Substitutions in a minibinder against VapB42

The target is VapB42, a putative antitoxin from Mycobacterium tuberculosis.

Target sequence: MSLNIKSQRTVALVRELAARTGTNQTAAVEDAVARRLSELDREDRARAEARRAAAEQTLRDLDKLLSDDDKRLIRRHEVDLYDDSGLPR

The starting binder is a helical protein of 88 residues: SLEKILRDAKKLFNIIDDFESPAEGLPEKTKKPILRKLAGQRRRVSTAAAIGKAGDEKGASDLLTQAIIILAYIARKILEVIEEILPQ

Co-folded model of the target and the binder:
């Protein structure tokens, strides 16, 4: 199976890339696409890590709102908590 | 006390608003139920503030504690989903 690119602008970019890197067009495209995919993967990981950090901070903030008595009561009744519109049972 | 109830309610409203960031990155089928549950906790906190102002401080405190517990569960669920979609 082959990739067929008819865009003259795209072909010109691939040709210039290959010339500037001293490679054939296939190698130039493969390297450029692989590098771009790697960048996207790193960006995705960074965003996910930021979301994880935000969720972890939320848990710490919630813990600060509970008294020691509240925490003790929660541990005793945790099985019965998730009722109303909140959570699955 | 009423002052503590209103202070805690304000903190919980801010925390609920902060959930939007971690929730926005989740798959749509997971995000919608989480956002719906957050709206429920916003209503619970609003009710707690209102009945606290009306003199029912114990009822208000109980509602706030329930909201905190459910929000903690939602935060843990968000973490679980993030771990599922992260490459390892």
């Amino acid at each position: 199976m082959s990739l067929n690119i008819k865009s003259q602008r795209t072909v010109a970019l691939v040709r210039e890339l290959a010339a500037r890197t001293g490679t054939n067009q296939t190698a130039a495209v493969e390297d450029a696409v692989a590098r771009r995919l790697s960048e996207l993967d790193r960006e995705d990981r960074a965003r996910a890590e930021a979301r994880r950090a935000a969720a972890e901070q939320t848990l710490r903030d919630l813990d600060k709102l509970l008294s020691d008595d509240d925490k003790r009561l929660i541990r005793r009744h945790e099985v019965d908590l998730y009722d109303d519109s909140g959570l699955p049972r | 006390s009423l002052e503590k109830i209103l202070r805690d309610a304000k903190k919980l409203f801010n925390i609920i608003d902060d959930f939007e960031s971690p929730a926005e990155g989740l798959p749509e089928k997971t995000k919608k139920p989480i956002l719906r549950k957050l709206a429920g906790q916003r209503r619970r906190v609003s009710t707690a503030a209102a009945i606290g102002k009306a003199g029912d401080e114990k009822g208000a405190s109980d509602l706030l504690t329930q909201a905190i517990i459910i929000l903690a569960y939602i935060a843990r669920k968000i973490l679980e989903v993030i771990e599922e979609i992260l490459p390892q």

The site follows a long target helix, from a charged stretch between R45 and E56 to a leucine-rich one around L59, L62 and L65. It continues past L66, D70 and I74 into a loop that includes L81, Y82, L87 and P88. All structures and binding outcomes here are computed predictions, with none measured in an experiment. The starting binder cannot be placed on the target with confidence.

1. The first variant carries K37→L in binder helix 2, R76→M in helix 3 and L86→E in the tail, none of which has assignable contacts at the start. In this model, the substitutions appear to leave the binder no better or worse at binding the target. Its placement remains uncertain, leaving no interface to interpret, and the starting design stays.

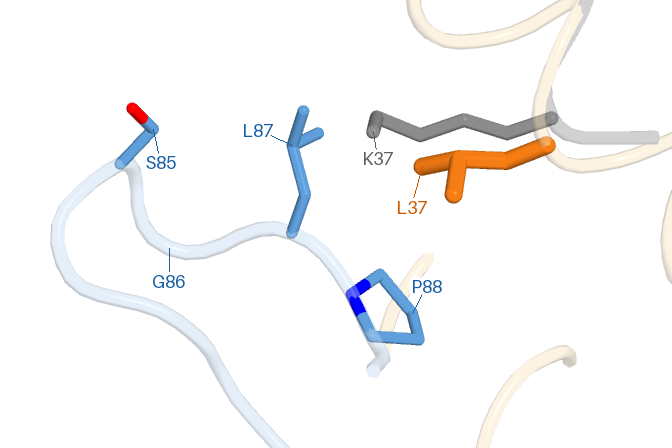
K37→L near target S85 to P88, with the old side chain gray, the new one orange and target residues blue. The close-ups each come from a single predicted structure, whose polar contacts are dashed; the text follows the consensus of the predictions, so the two can differ.

2. S21→K in helix 1 and T65→K in helix 3 replace two small polar residues, again without defined partners. The modeled complex suggests that the pair tightens binding, and this becomes the best design so far. The binder now has a credible position, with its K65 lying against target D70 in a salt bridge, while K21 only grazes target R51. The charge pair is the likelier contributor, though neither lysine is tested alone.

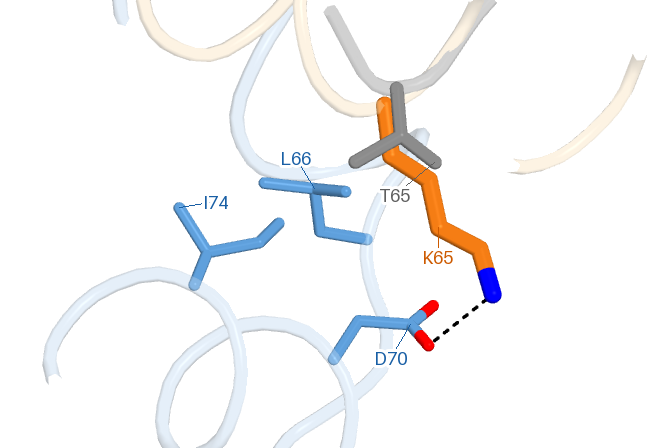
T65→K beside target L66, D70 and I74.

3. I69→L and A72→Q both sit in helix 3, where I69 rests on target I74 and A72 hardly reaches target L59 and L62. The variant's predicted affinity probably rises above that of the best design so far, and both substitutions are kept. L69 retains the I74 contact, and Q72 lies against both leucines. The longer glutamine plausibly fills space that alanine leaves empty, although L69 may share the credit.

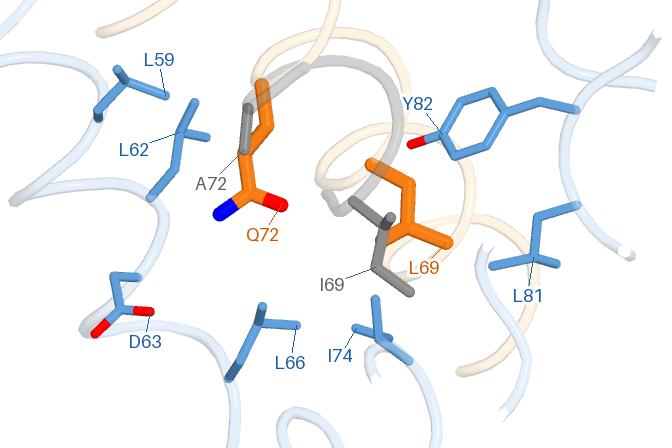
A72→Q and I69→L among target L59, L62, I74 and L81.

4. F19→N removes a helix 1 ring that leans on target T58, and K65→H replaces the lysine paired with target D70. Introducing them is expected to lower binding slightly, so neither is kept. N19 hydrogen-bonds to T58, and H65 touches target I74 instead of D70. New contacts elsewhere, including binder L26 with target R51, apparently fall short of replacing the salt bridge, the aromatic surface or both.

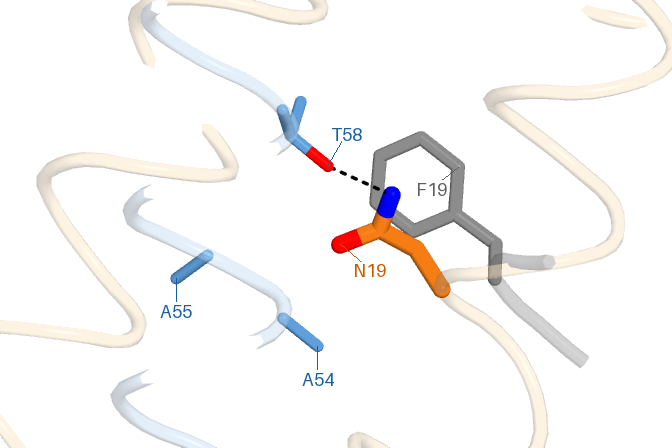
F19→N beside target A54, A55 and T58.

5. I15→H alters a helix 1 residue lying against target D61 and L62, while K37→F alters one with no lasting target contact. In this model, the binder appears worse at binding, and the variant is dropped. H15 keeps D61 but loses L62, whereas F37 reaches target L87 and P88. A reasonable inference is that nonpolar contact with L62 is worth more than added contact with the loop.

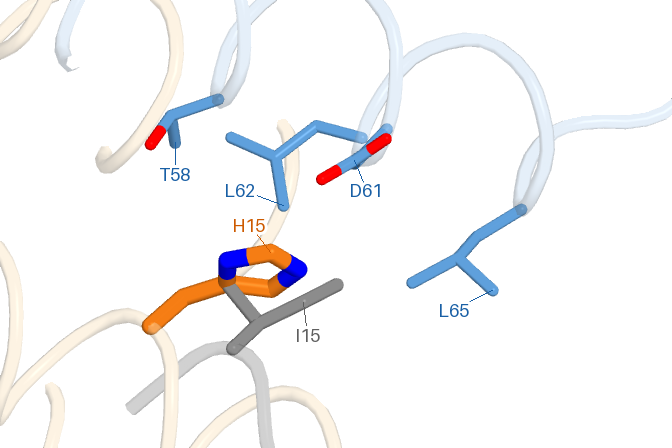
I15→H beside target T58, D61, L62 and L65.

6. P22→I replaces a helix 1 proline touching target R51, and I70→A trims a helix 3 residue touching target P88. The modeled complex suggests essentially unchanged binding, so the best design so far stands. I22 covers target R51, A54 and A55, with a backbone hydrogen bond to R51, while A70 loses P88. The binder also shifts, and its K65, I68 and L69 give up their packing against target D70, L65 and I74. Gains at one end may cancel losses at the other.

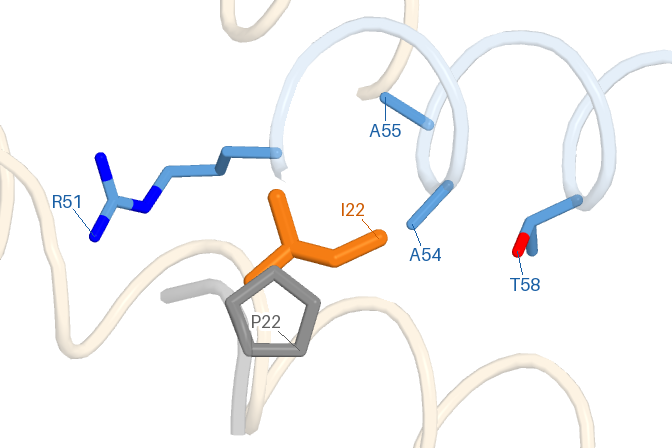
P22→I beside target R51, A54, A55 and T58.

7. F13→Y and G25→P in helix 1 come with A49→V in helix 2. Of the old residues, only G25 so much as brushes the target, at R51. Predicted affinity probably stays level with the best design so far, which is retained. None of the new side chains holds a target contact, which may explain the flat result, even though binder E24 gains a salt bridge to R51.

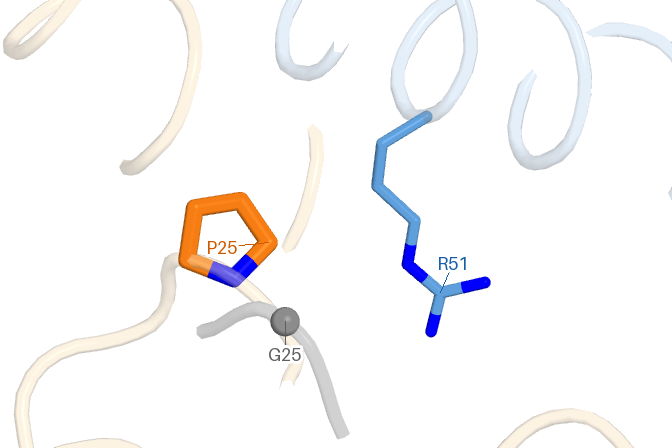
G25→P near target R51.

8. In helix 3, Q72→I changes the residue covering target L59 and L62, and I82→D changes one resting on target R51. Introducing the pair is predicted to lower binding, and it is set aside. Locally both look reasonable: I72 keeps the leucines and adds target I74, while D82 meets target A48 and forms a salt bridge with R51. But the binder moves, separating its L71, R76 and L79 from target L62, L59 and E56, respectively. That loss may be the cost, and either substitution could cause it.

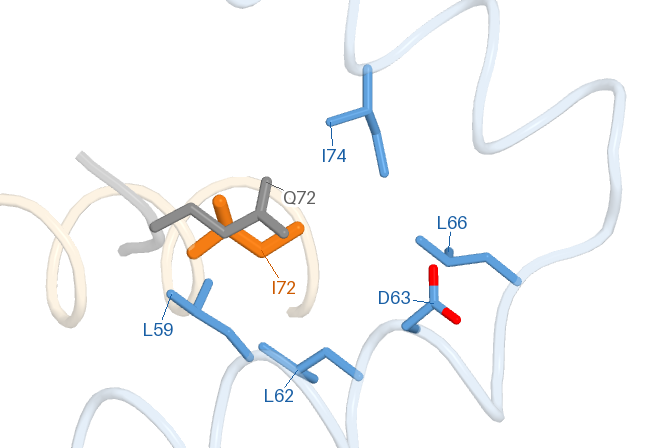
Q72→I among target L59, L62, L66 and I74.

9. I68→V, I70→Y and L71→W cluster in helix 3. Binder I68 nestles among target L62, L65 and L66, I70 touches P88, and L71 touches L62. In this model, the variant appears far worse at binding and is discarded. It can no longer be placed reliably, so there are no new contacts to read. Shortening one side chain at the leucine patch while enlarging two neighbors could spoil the fit, but their effects cannot be separated.

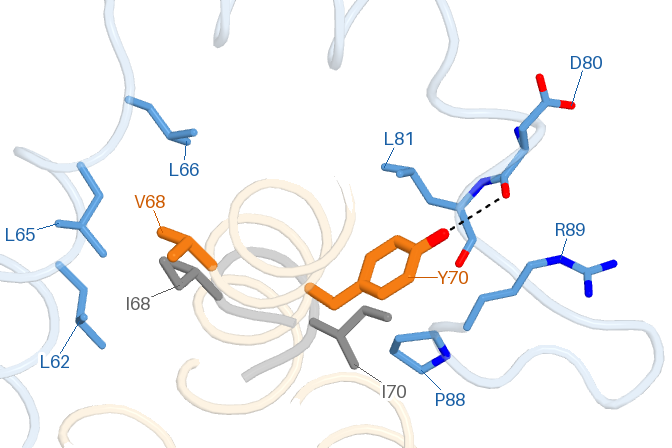
I70→Y and I68→V near target L62, L65, L66 and P88, with the old binder laid onto the new pose.

10. P22→I, L79→I and I82→Y all face the charged stretch. Binder P22 and I82 touch target R51, and L79 in helix 3 touches target R52, A55 and E56. The modeled complex suggests tighter binding, and all three are carried forward. I22 spans target R51, A54 and A55, I79 keeps the same partners, and binder Y82 spreads across target A48, R51 and R52. Binder E83 also gains a salt bridge to R52, and F19 reaches target L62. Broader coverage of the alanines and arginine stems is a likely reason, with no single substitution shown to be responsible.

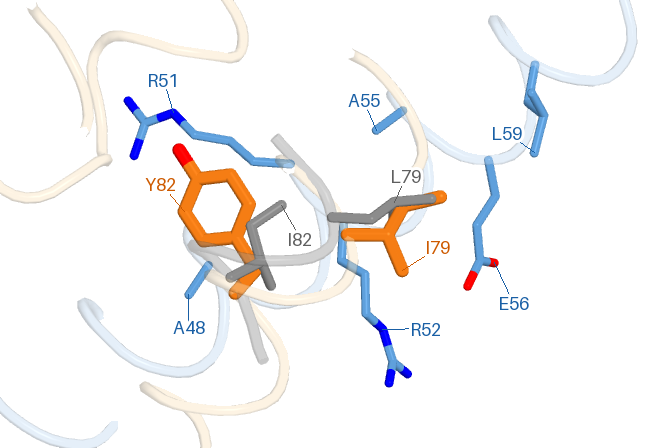
L79→I and I82→Y beside target A48, R51, R52, A55 and E56.

11. F19→L shrinks a residue that now touches target T58 and L62, and G40→K adds a side chain at a helix 2 position with no regular partner. Predicted affinity probably stays level, and neither is adopted. L19 keeps only T58, while K40 hydrogen-bonds to the backbone of target R89. A new salt bridge from binder R76 to target E78 may offset the loss of the one from binder E83 to target R52.

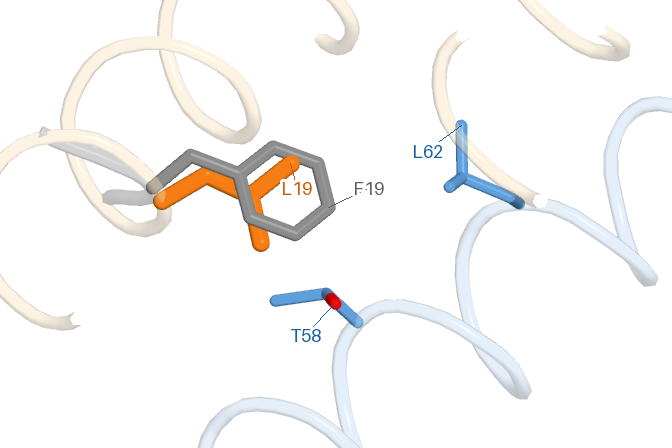
F19→L beside target T58 and L62.

12. P33→E and G40→K put charges at two helix 2 positions that do not consistently meet the target. Introducing them is expected to leave binding intact, and the best design so far is unchanged. Neither new residue holds a contact, so the earlier K40 hydrogen bond does not recur. These positions seem peripheral, and small contact changes elsewhere have no evident net effect.

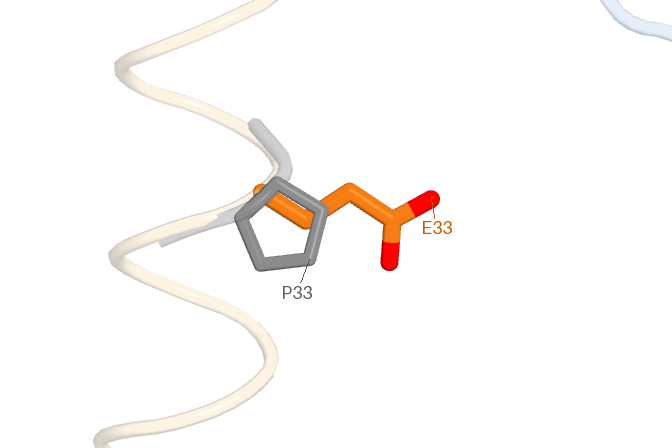
P33→E, with no target residue close enough to be drawn.

13. S46→E in helix 2 accompanies I70→A. In the best design so far, neither old residue stays in touch with the target. In this model, binding appears no better or worse, and the pair is not retained. E46 makes no lasting contact, A70 touches target P88, and binder K37 forms a salt bridge with target D83. Binder R76 and L86 meanwhile lose target L59 and E49, suggesting an even trade between loop and helix contacts.

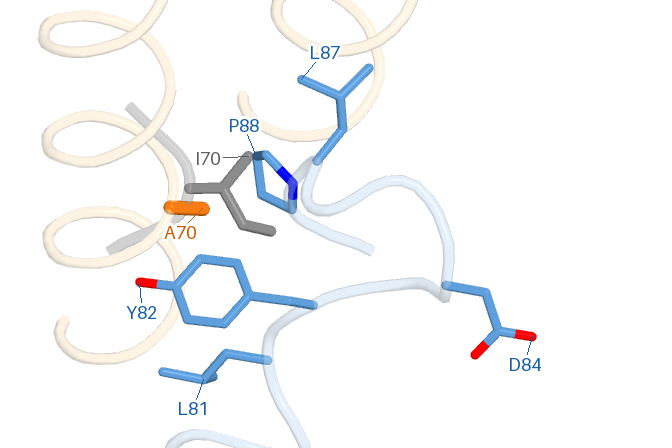
I70→A near target L81, Y82, L87 and P88.

14. I70→A is now paired with Y73→S, which removes a helix 3 ring lying against target Y82, L87 and P88. The modeled complex suggests no real change in binding, and the best design so far stays. Neither small side chain maintains a target contact, and binder R76 and I79 lose target L59 and R52. The contacts do not explain this tolerance, though it hints that the ring's hold on the loop contributes little.

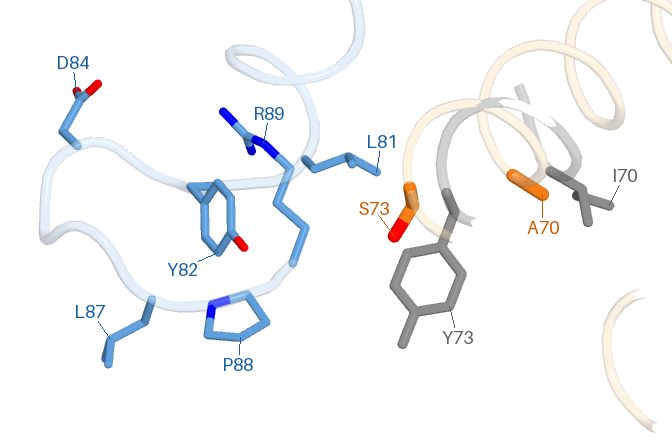
Y73→S and I70→A near target Y82, L87, P88 and R89.

15. G25→P changes the glycine that skims target R51, and Y82→N replaces the binder tyrosine covering target A48, R51 and R52. Predicted affinity probably sinks below that of the best design so far, and the variant is dropped. P25 still only skims R51. N82 hydrogen-bonds to R51 and the A48 backbone but loses R52, while binder F19, I22 and I79 lose target L62, A55 and E56. Since G25→P is tolerated in variant 7, the missing ring is the likelier cause.

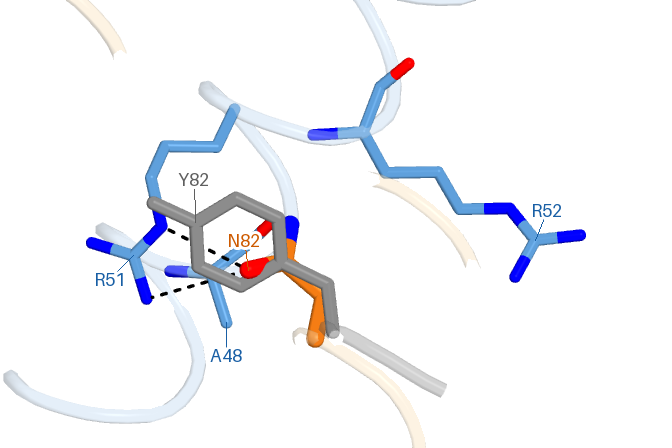
Y82→N beside target A48, R51 and R52.

The best design overall is variant 10, carrying S21→K, P22→I, T65→K, I69→L, A72→Q, L79→I and I82→Y. It ranks far above the start, with moderate confidence in its predicted interface.

Final sequence: SLEKILRDAKKLFNIIDDFEKIAEGLPEKTKKPILRKLAGQRRRVSTAAAIGKAGDEKGASDLLKQAILILQYIARKIIEVYEEILPQ

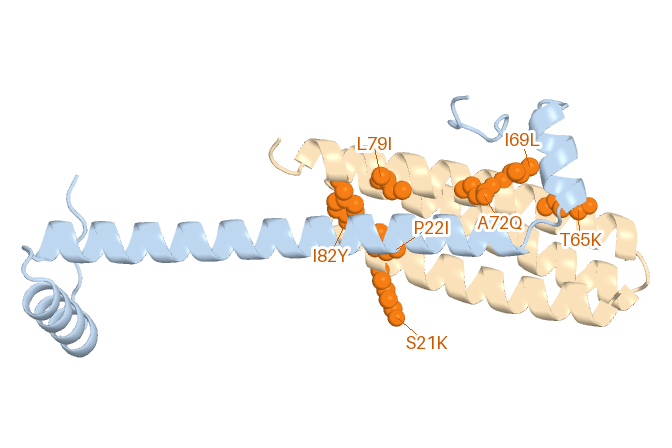
The whole final complex, with the target pale blue, the binder pale orange and side chains that differ from the start as orange spheres.

The predictions favor a binder that lays helices 1 and 3 along the long target helix. At the center, nonpolar binder residues L12, I15, F19, I68, L71 and A75, together with the longer Q72 and R76, cover the target's leucine patch. On one side, the favored design has a lysine at binder position 65 to pair with target D70, and a leucine at 69 against target I74. On the other, it covers the charged stretch with isoleucines at 22 and 79 and an aromatic ring at 82, while binder E83 pairs with target R52 and the tail's L86 and P87 rest on target R45.

Because the substitutions come in groups, preferences at single positions remain inferences. The predictions disfavor variants with a small polar residue at binder position 82, even when it adds a salt bridge or hydrogen bonds. They also disfavor variants that put polar residues at 15 or 19, give up the lysine at 65 or, most strongly, resize 68, 70 and 71 together. Helix 2 and the contacts with the target's terminal loop appear more forgiving, but changing them brings no predicted gain.